User: What is the starting design, and how does it sit on its target?
Target, ribonuclease P protein component 4 from a Candidatus Methanomethylophilaceae archaeon: MSRRLPNATIHEIGADLIDKLLTMSEEAVRNGREDRARRYVEIAMAISGKTRVKMPKERKFCKNCHLPLMPGVTCTVRLSSHKVCMRCNVCGEVRRLPYIREQRT
Starting nanobody, numbered sequentially like the target: DVQLVESGGGLVQPGGSLRLSCAASGDISRILFMGWYRQAPGKQRELVATIIGAFFTFYADSVKGRFTISRDNAKNTVYLQMNSLRPEDTAVYYCNAEKEIGRGSIEDYWGQGTLVTVSS

A model of the two together, with the target as the first chain:
Amino acid sequence: MSRRLPNATIHEIGADLIDKLLTMSEEAVRNGREDRARRYVEIAMAISGKTRVKMPKERKFCKNCHLPLMPGVTCTVRLSSHKVCMRCNVCGEVRRLPYIREQRT
Amino acid sequence: DVQLVESGGGLVQPGGSLRLSCAASGDISRILFMGWYRQAPGKQRELVATIIGAFFTFYADSVKGRFTISRDNAKNTVYLQMNSLRPEDTAVYYCNAEKEIGRGSIEDYWGQGTLVTVSS
Repeated sequence: MSRRLPNATIHEIGADLIDKLLTMSEEAVRNGREDRARRYVEIAMAISGKTRVKMPKERKFCKNCHLPLMPGVTCTVRLSSHKVCMRCNVCGEVRRLPYIREQRT
Repeated sequence: DVQLVESGGGLVQPGGSLRLSCAASGDISRILFMGWYRQAPGKQRELVATIIGAFFTFYADSVKGRFTISRDNAKNTVYLQMNSLRPEDTAVYYCNAEKEIGRGSIEDYWGQGTLVTVSS
């Protein structure tokens, strides 16, 4: 457990922790623990900075208050031309994201 | 099914140092976080420092540069080295562990607390 790992392995550990923390953050929201949810996002961001693992683009969070953005729960979603607008229900901060239509087969 | 035992609290003069210890025992597999919270009289319990996995530490801004969290895996013990102590650091310090219980859920475990008093 105390073994020091190479940078490539540190990137794998960081990526796994970031994914786990973001899942835990969403679960904390569902359990009414917004303070815990913010802490997990903040820690995930700190790990991303330290390991240079990018935050997953599909896992959205409020850049102001750090809650995970969960439509119908923590944010309101509106479509506008070529953008998806997500407004945090807690602090009002808006994220505007490119619209990408899912293809069906 | 996790037990946490804190030690190292006491009375110290401003500018002094203390080292807190927290030994974990029981079913300690899947503990993701170990760390320290504190609660001053009339205030909410606040995070002081945490260590995540084997490598990552996180500190409250108020203690950054003065406090150091570390872990001895052979002893399942986490330490908080507190330097340059100030009267504002006076609080009951609680060891905390956050254990994964599946599907992103976490279960908290707390020690009984150890009092740190910083007084001239």

Expert: All structures and binding effects here are computed, not measured. The nanobody lies against target helices. Its CDR1 (Leu32, Phe33) and CDR2 (Ile52, Phe55, Phe56, Phe58) cover a largely hydrophobic patch including the target's Ile13, Leu17, Met24 and Ile43. In CDR3, Glu98, Glu100 and Asp108 form salt bridges with the target's Arg39, Lys20 and Arg36, respectively. Each mutant is compared with the template, the best design so far.

User: What is the expected effect of mutating the binder's phenylalanine 55 to threonine and glycine 104 to phenylalanine?

Expert: Binding is expected to diminish. Position 55 shifts from the target's Ile13 to Ile10. Gly104 only grazes the target, whereas Phe104 rests on its Lys20, Thr23 and Met24, so added contact is apparently not enough.

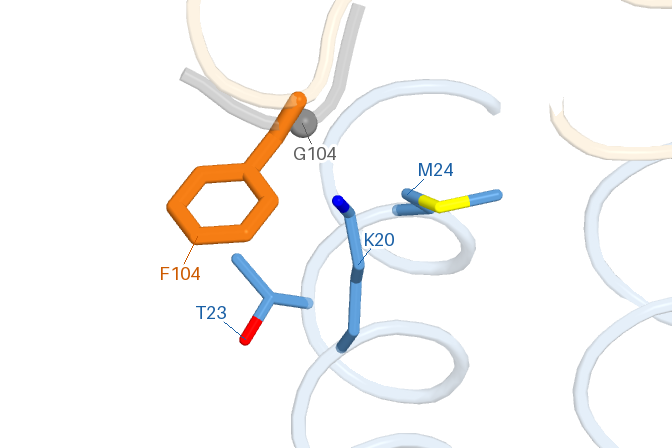
Glycine 104 to phenylalanine beside Lys20, Thr23 and Met24, with the old residue gray, the new orange and the target's blue. The close-ups each come from a single predicted structure, whose polar contacts are dashed; the text counts only contacts that most of the models share.

User: Do leucine 32 to phenylalanine and threonine 57 to valine cost any binding?

Expert: Yes, a loss is predicted. Phe32 extends from the target's Met24 to Leu17, Lys20 and Leu21, and Val57 keeps the backbone hydrogen bond to its Lys50. These contacts don't explain the decline.

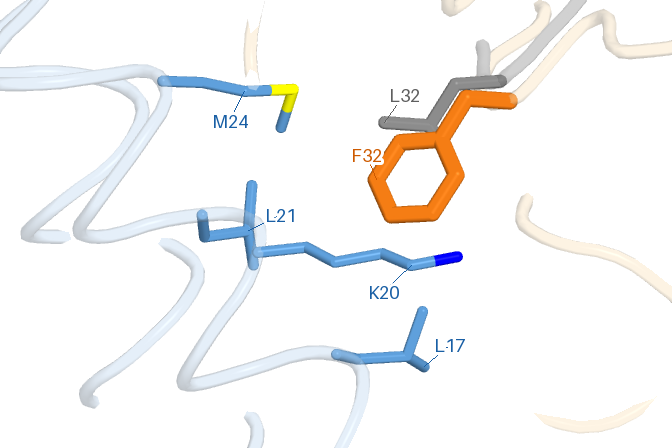
Leucine 32 to phenylalanine, with the target's Leu17, Lys20, Leu21 and Met24.

User: Do glutamate 100 to tyrosine and isoleucine 101 to aspartate improve recognition?

Expert: No, predicted recognition worsens sharply. In the template, Glu100 pairs with the target's Lys20, while Ile101 has no lasting contact. The mutant has no reliable placement, leaving the cause open.

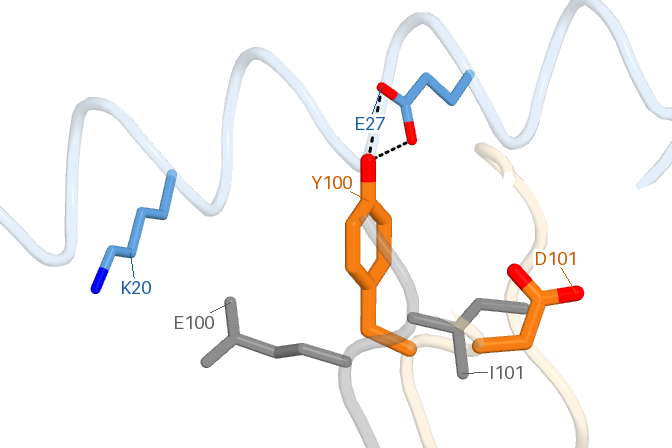
Glutamate 100 to tyrosine and isoleucine 101 to aspartate, with the target's Lys20 and Glu27.

User: Would glutamate 100 to threonine with isoleucine 106 to tyrosine beat the template?

Expert: Probably not; it is predicted to fall far short. Threonine cannot form the salt bridge to the target's Lys20, and tyrosine is bulkier than the isoleucine resting on its Met24. With no dependable model, either could be responsible.

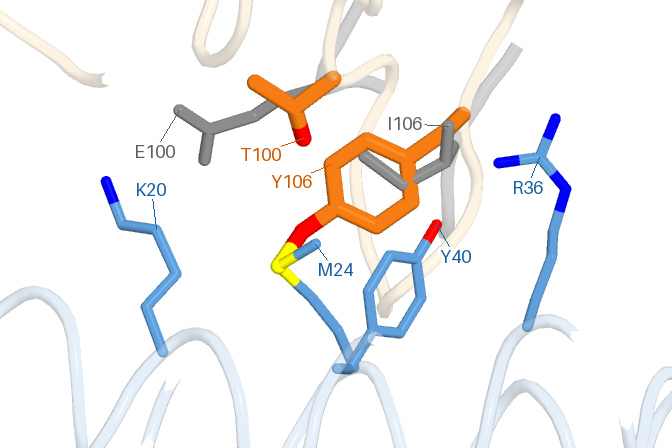
Isoleucine 106 to tyrosine and glutamate 100 to threonine, with the target's Lys20, Met24, Arg36 and Tyr40.

User: Should leucine 32 to valine with phenylalanine 33 to tyrosine count as a gain-of-binding mutant?

Expert: No, it loses predicted binding. Val32 keeps the target's Met24 and adds Lys20, but position 33 leaves Leu21, Met24, Tyr40 and Ile43 to hydrogen-bond with Arg39. A hydroxyl may suit that hydrophobic patch poorly. The binder's Ser105 also gains a hydrogen bond, to the target's Glu27.

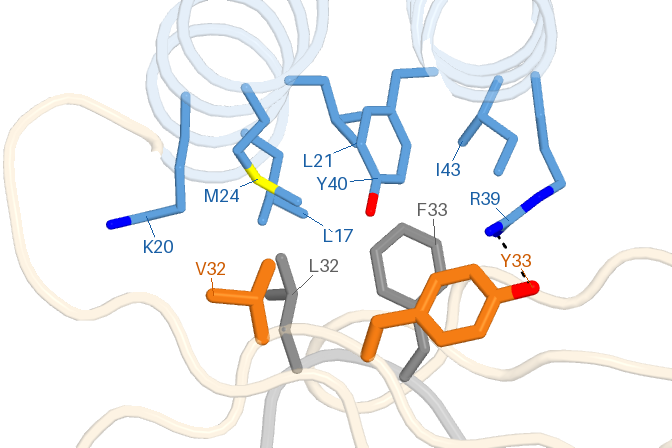
Phenylalanine 33 to tyrosine and leucine 32 to valine, with target residues including Met24, Arg39 and Tyr40.

User: What should I expect from glutamate 100 to aspartate and isoleucine 106 to leucine?

Expert: Binding is expected to diminish greatly, and the complex becomes uncertain. Both mutations preserve chemistry but change reach or branching, so shape may matter against the target's Lys20 or Met24.

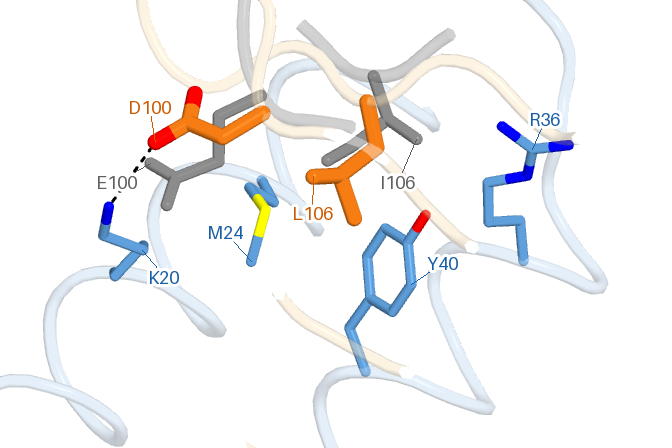
Isoleucine 106 to leucine and glutamate 100 to aspartate, with the target's Lys20, Met24, Arg36 and Tyr40.

User: Is there a cost to phenylalanine 55 to alanine and glutamate 98 to aspartate?

Expert: Yes, a heavy predicted loss, with no trustworthy placement. Alanine offers the target's Ile13 little surface. Glu98 both pairs with the target's Arg39 and hydrogen-bonds to Tyr40, which a shorter aspartate may struggle to do.

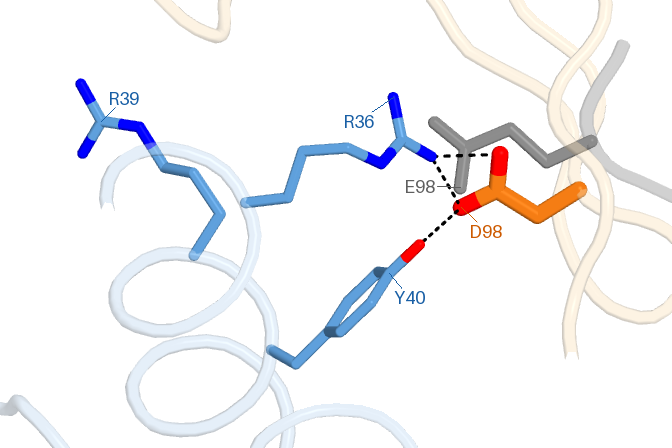
Glutamate 98 to aspartate, with the target's Arg36, Arg39 and Tyr40.

User: Does recognition improve with leucine 32 to tryptophan and glutamate 98 to histidine?

Expert: No, it is predicted to be much worse. Histidine removes the negative charge facing the target's Arg39, and tryptophan adds bulk by its Met24. The placement is too uncertain to confirm either explanation.

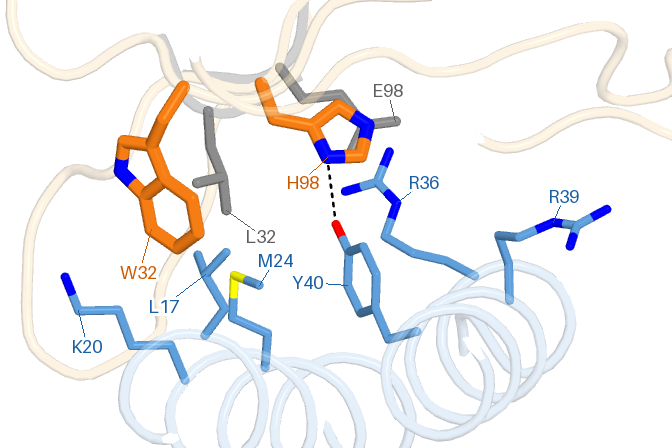
Glutamate 98 to histidine and leucine 32 to tryptophan, with target residues including Met24, Arg39 and Tyr40.

User: Would glutamate 100 to tyrosine with serine 105 to arginine outdo the template?

Expert: Most likely, yes, by prediction, and this mutant becomes the template. Tyr100 gives up the salt bridge but lies against the target's Lys20 and Met24. Arg105 rests on its Glu27, which serine only brushed, and the opposite charges may help. Tyr100 fared badly alongside Asp101, so its partner mutation seems to matter.

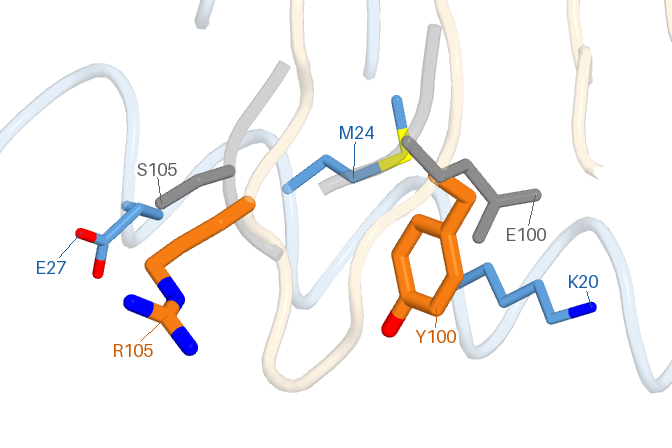
Glutamate 100 to tyrosine and serine 105 to arginine, with the target's Lys20, Met24 and Glu27.

User: Is glycine 104 to methionine with arginine 105 to asparagine a gain-of-binding mutant?

Expert: No, it loses much of its predicted binding and has no reliable placement. Asparagine removes the long, positive side chain beside the target's Glu27, and methionine may restrict a loop that glycine leaves flexible.

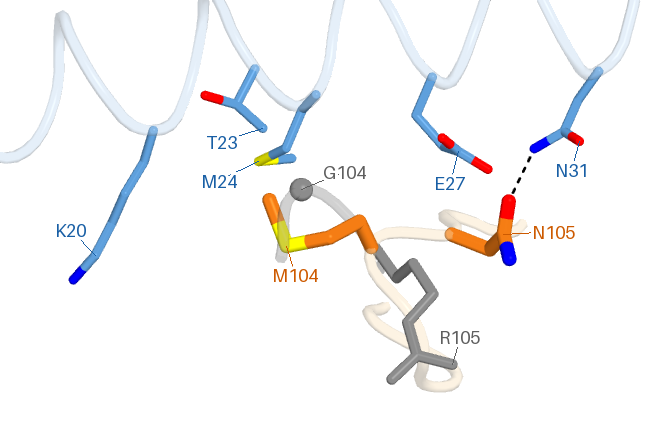
Glycine 104 to methionine and arginine 105 to asparagine, with target residues including Thr23, Met24 and Glu27.

User: What effect is expected from phenylalanine 58 to arginine and isoleucine 106 to valine?

Expert: Binding is expected to weaken. Arg58 keeps the target's Ile43 but loses Ala46, while the smaller Val106 stays on its Met24. The binder's Leu47 also comes off the target's Arg39. No single cause stands out.

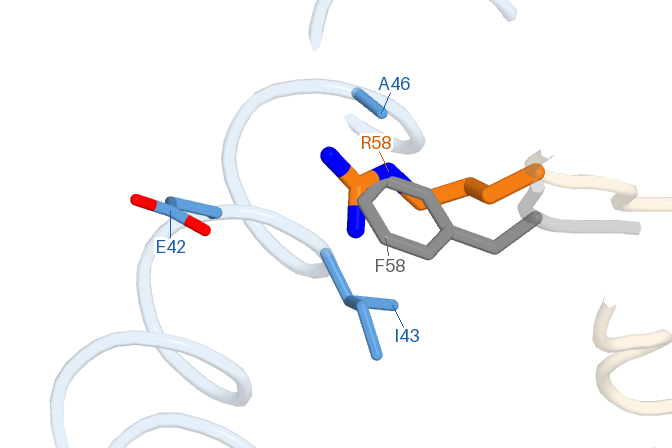
Phenylalanine 58 to arginine, with the target's Glu42, Ile43 and Ala46.

User: Do leucine 32 to isoleucine and glycine 104 to leucine cost anything?

Expert: Yes, predicted binding drops steeply, leaving no dependable complex. Leu32 sits on the target's Met24 and Gly104 skims it, so different branching or extra bulk there may fit poorly.

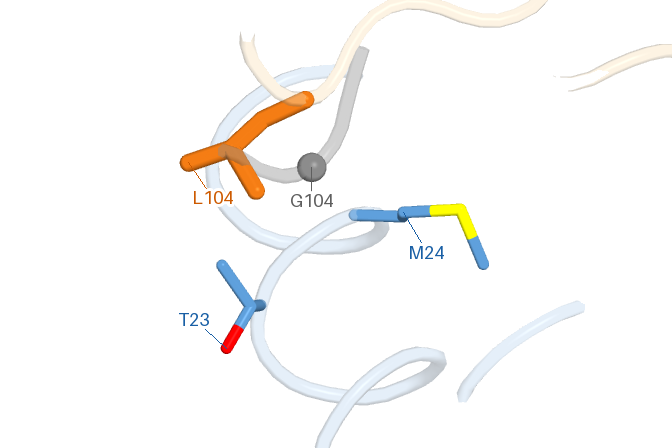
Glycine 104 to leucine, with the target's Thr23 and Met24.

User: Do phenylalanine 33 to isoleucine and phenylalanine 55 to isoleucine improve recognition?

Expert: Yes, predicted recognition improves, and both enter the template. Ile55 keeps the target's Ile13. Ile33 only grazes its Leu21, Met24 and Tyr40 and leaves Ile43. The contacts don't explain the gain, though smaller hydrophobic side chains might let the loops settle better.

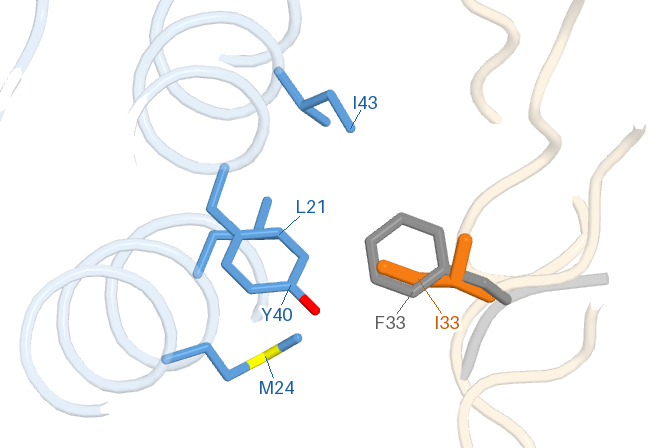
Phenylalanine 33 to isoleucine, with the target's Leu21, Met24, Tyr40 and Ile43.

User: If built, would isoleucine 52 to valine with phenylalanine 58 to glutamine beat the template?

Expert: Most likely, yes, according to the prediction, so both carry forward. Val52 retains the target's Leu17 and Ile43, and Gln58 retains Ile43, the ring's only partner in this template. Less bulk seems sufficient here, but neither mutation can take sole credit.

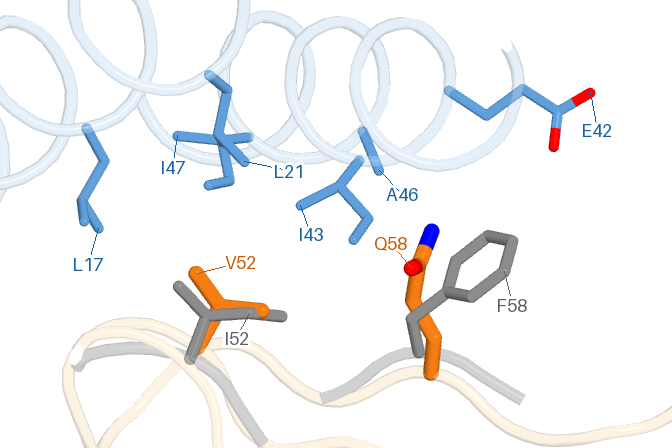
Phenylalanine 58 to glutamine and isoleucine 52 to valine, with target residues including Leu17 and Ile43.

User: Would isoleucine 33 to phenylalanine with isoleucine 55 to phenylalanine count as a gain?

Expert: No, the predicted loss is large. Position 33 spreads from the target's Tyr40 to Leu21, Met24, Arg39 and Ile43, while position 55 stays on Ile13. The binder's Phe56 swaps the target's Leu17 and Thr51 for Ile43 and Ala46, suggesting that the restored rings displace CDR2.

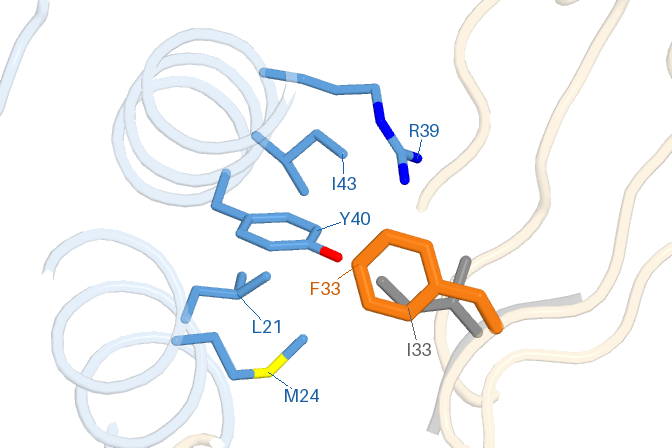
Isoleucine 33 to phenylalanine, with the target's Leu21, Met24, Arg39, Tyr40 and Ile43.

User: What is expected of tyrosine 100 to aspartate and glycine 104 to glutamine?

Expert: Binding is expected to diminish greatly. Asp100 loses tyrosine's hold on the target's Lys20 and Met24, Gln104 settles on its Thr23, and the binder's Phe56 leaves the target's Lys50. New hydrogen bonds from the binder's Thr57, Arg105 and Ile106 apparently cannot compensate.

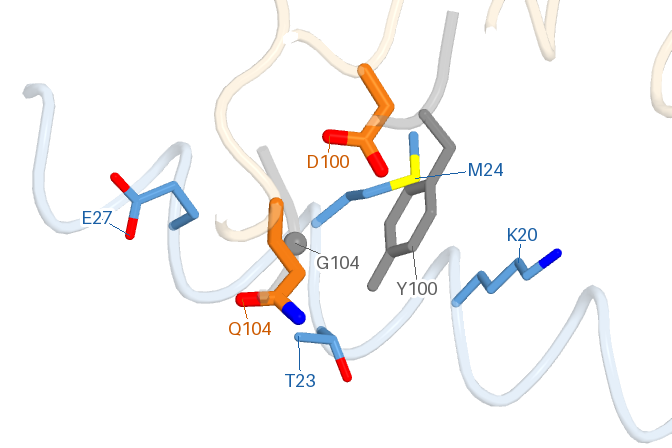
Glycine 104 to glutamine and tyrosine 100 to aspartate, with the target's Lys20, Thr23, Met24 and Glu27.

User: Do threonine 57 to proline and arginine 103 to glycine cost any binding?

Expert: No, predicted binding holds about level, and the template stays. Thr57 has no stable contact by now, and proline only brushes the target's Lys50. Position 103 skims its Thr23 and Glu27 either way. The binder's Tyr37 gains a hydrogen bond to the target's Arg39, without evident benefit.

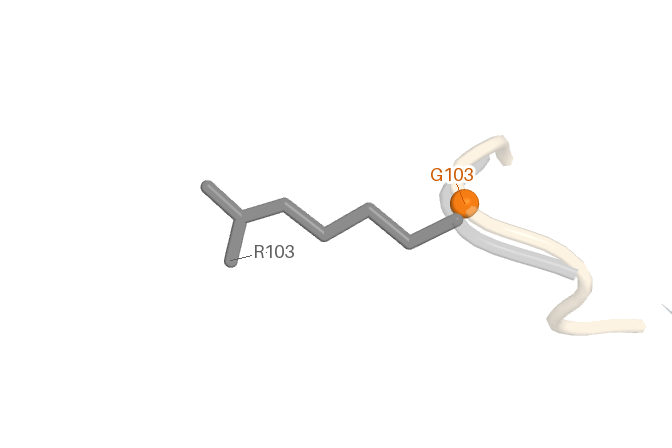
Arginine 103 to glycine, with no target residue near enough to draw.

User: Which design is best overall?

Expert: The template carrying Ile33, Val52, Ile55, Gln58, Tyr100 and Arg105. It is predicted to bind far better than the start, with a confidently modelled interface.
Final sequence: DVQLVESGGGLVQPGGSLRLSCAASGDISRILIMGWYRQAPGKQRELVATIVGAIFTQYADSVKGRFTISRDNAKNTVYLQMNSLRPEDTAVYYCNAEKYIGRGRIEDYWGQGTLVTVSS

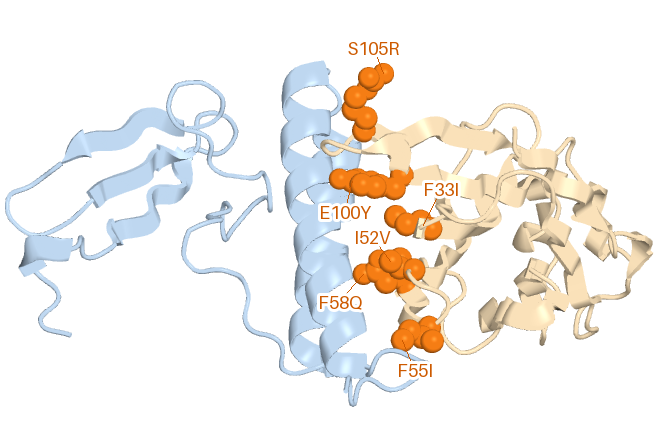
The final complex, with the target pale blue, the binder pale orange and side chains that differ from the start as orange spheres.

User: What does this target want from a binder?

Expert: The predictions favor moderately sized hydrophobic side chains on its helices: the binder's Leu32 on the target's Leu17, Lys20 and Met24, Ile33 on Tyr40, Val52 on Leu17 and Ile43, Ile55 on Ile13, and Ile106 on Met24. Polar Gln58 can cover the target's Ile43. Rings suit binder position 56, spanning the target's Ile10, Leu17, Ile47, Lys50 and Thr51, and position 100, over Lys20 and Met24.

They also favor complementary charges: the binder's Glu98 at the target's Arg39 and Tyr40, Asp108 at Arg36, and Arg105 near Glu27.

They disfavor phenylalanines at both 33 and 55, aspartate at 100, and replacing Leu32, Glu98, Gly104 or Ile106, although mutations always come in pairs, so individual blame is inferred. In these predictions, fit appears to matter more than added contact.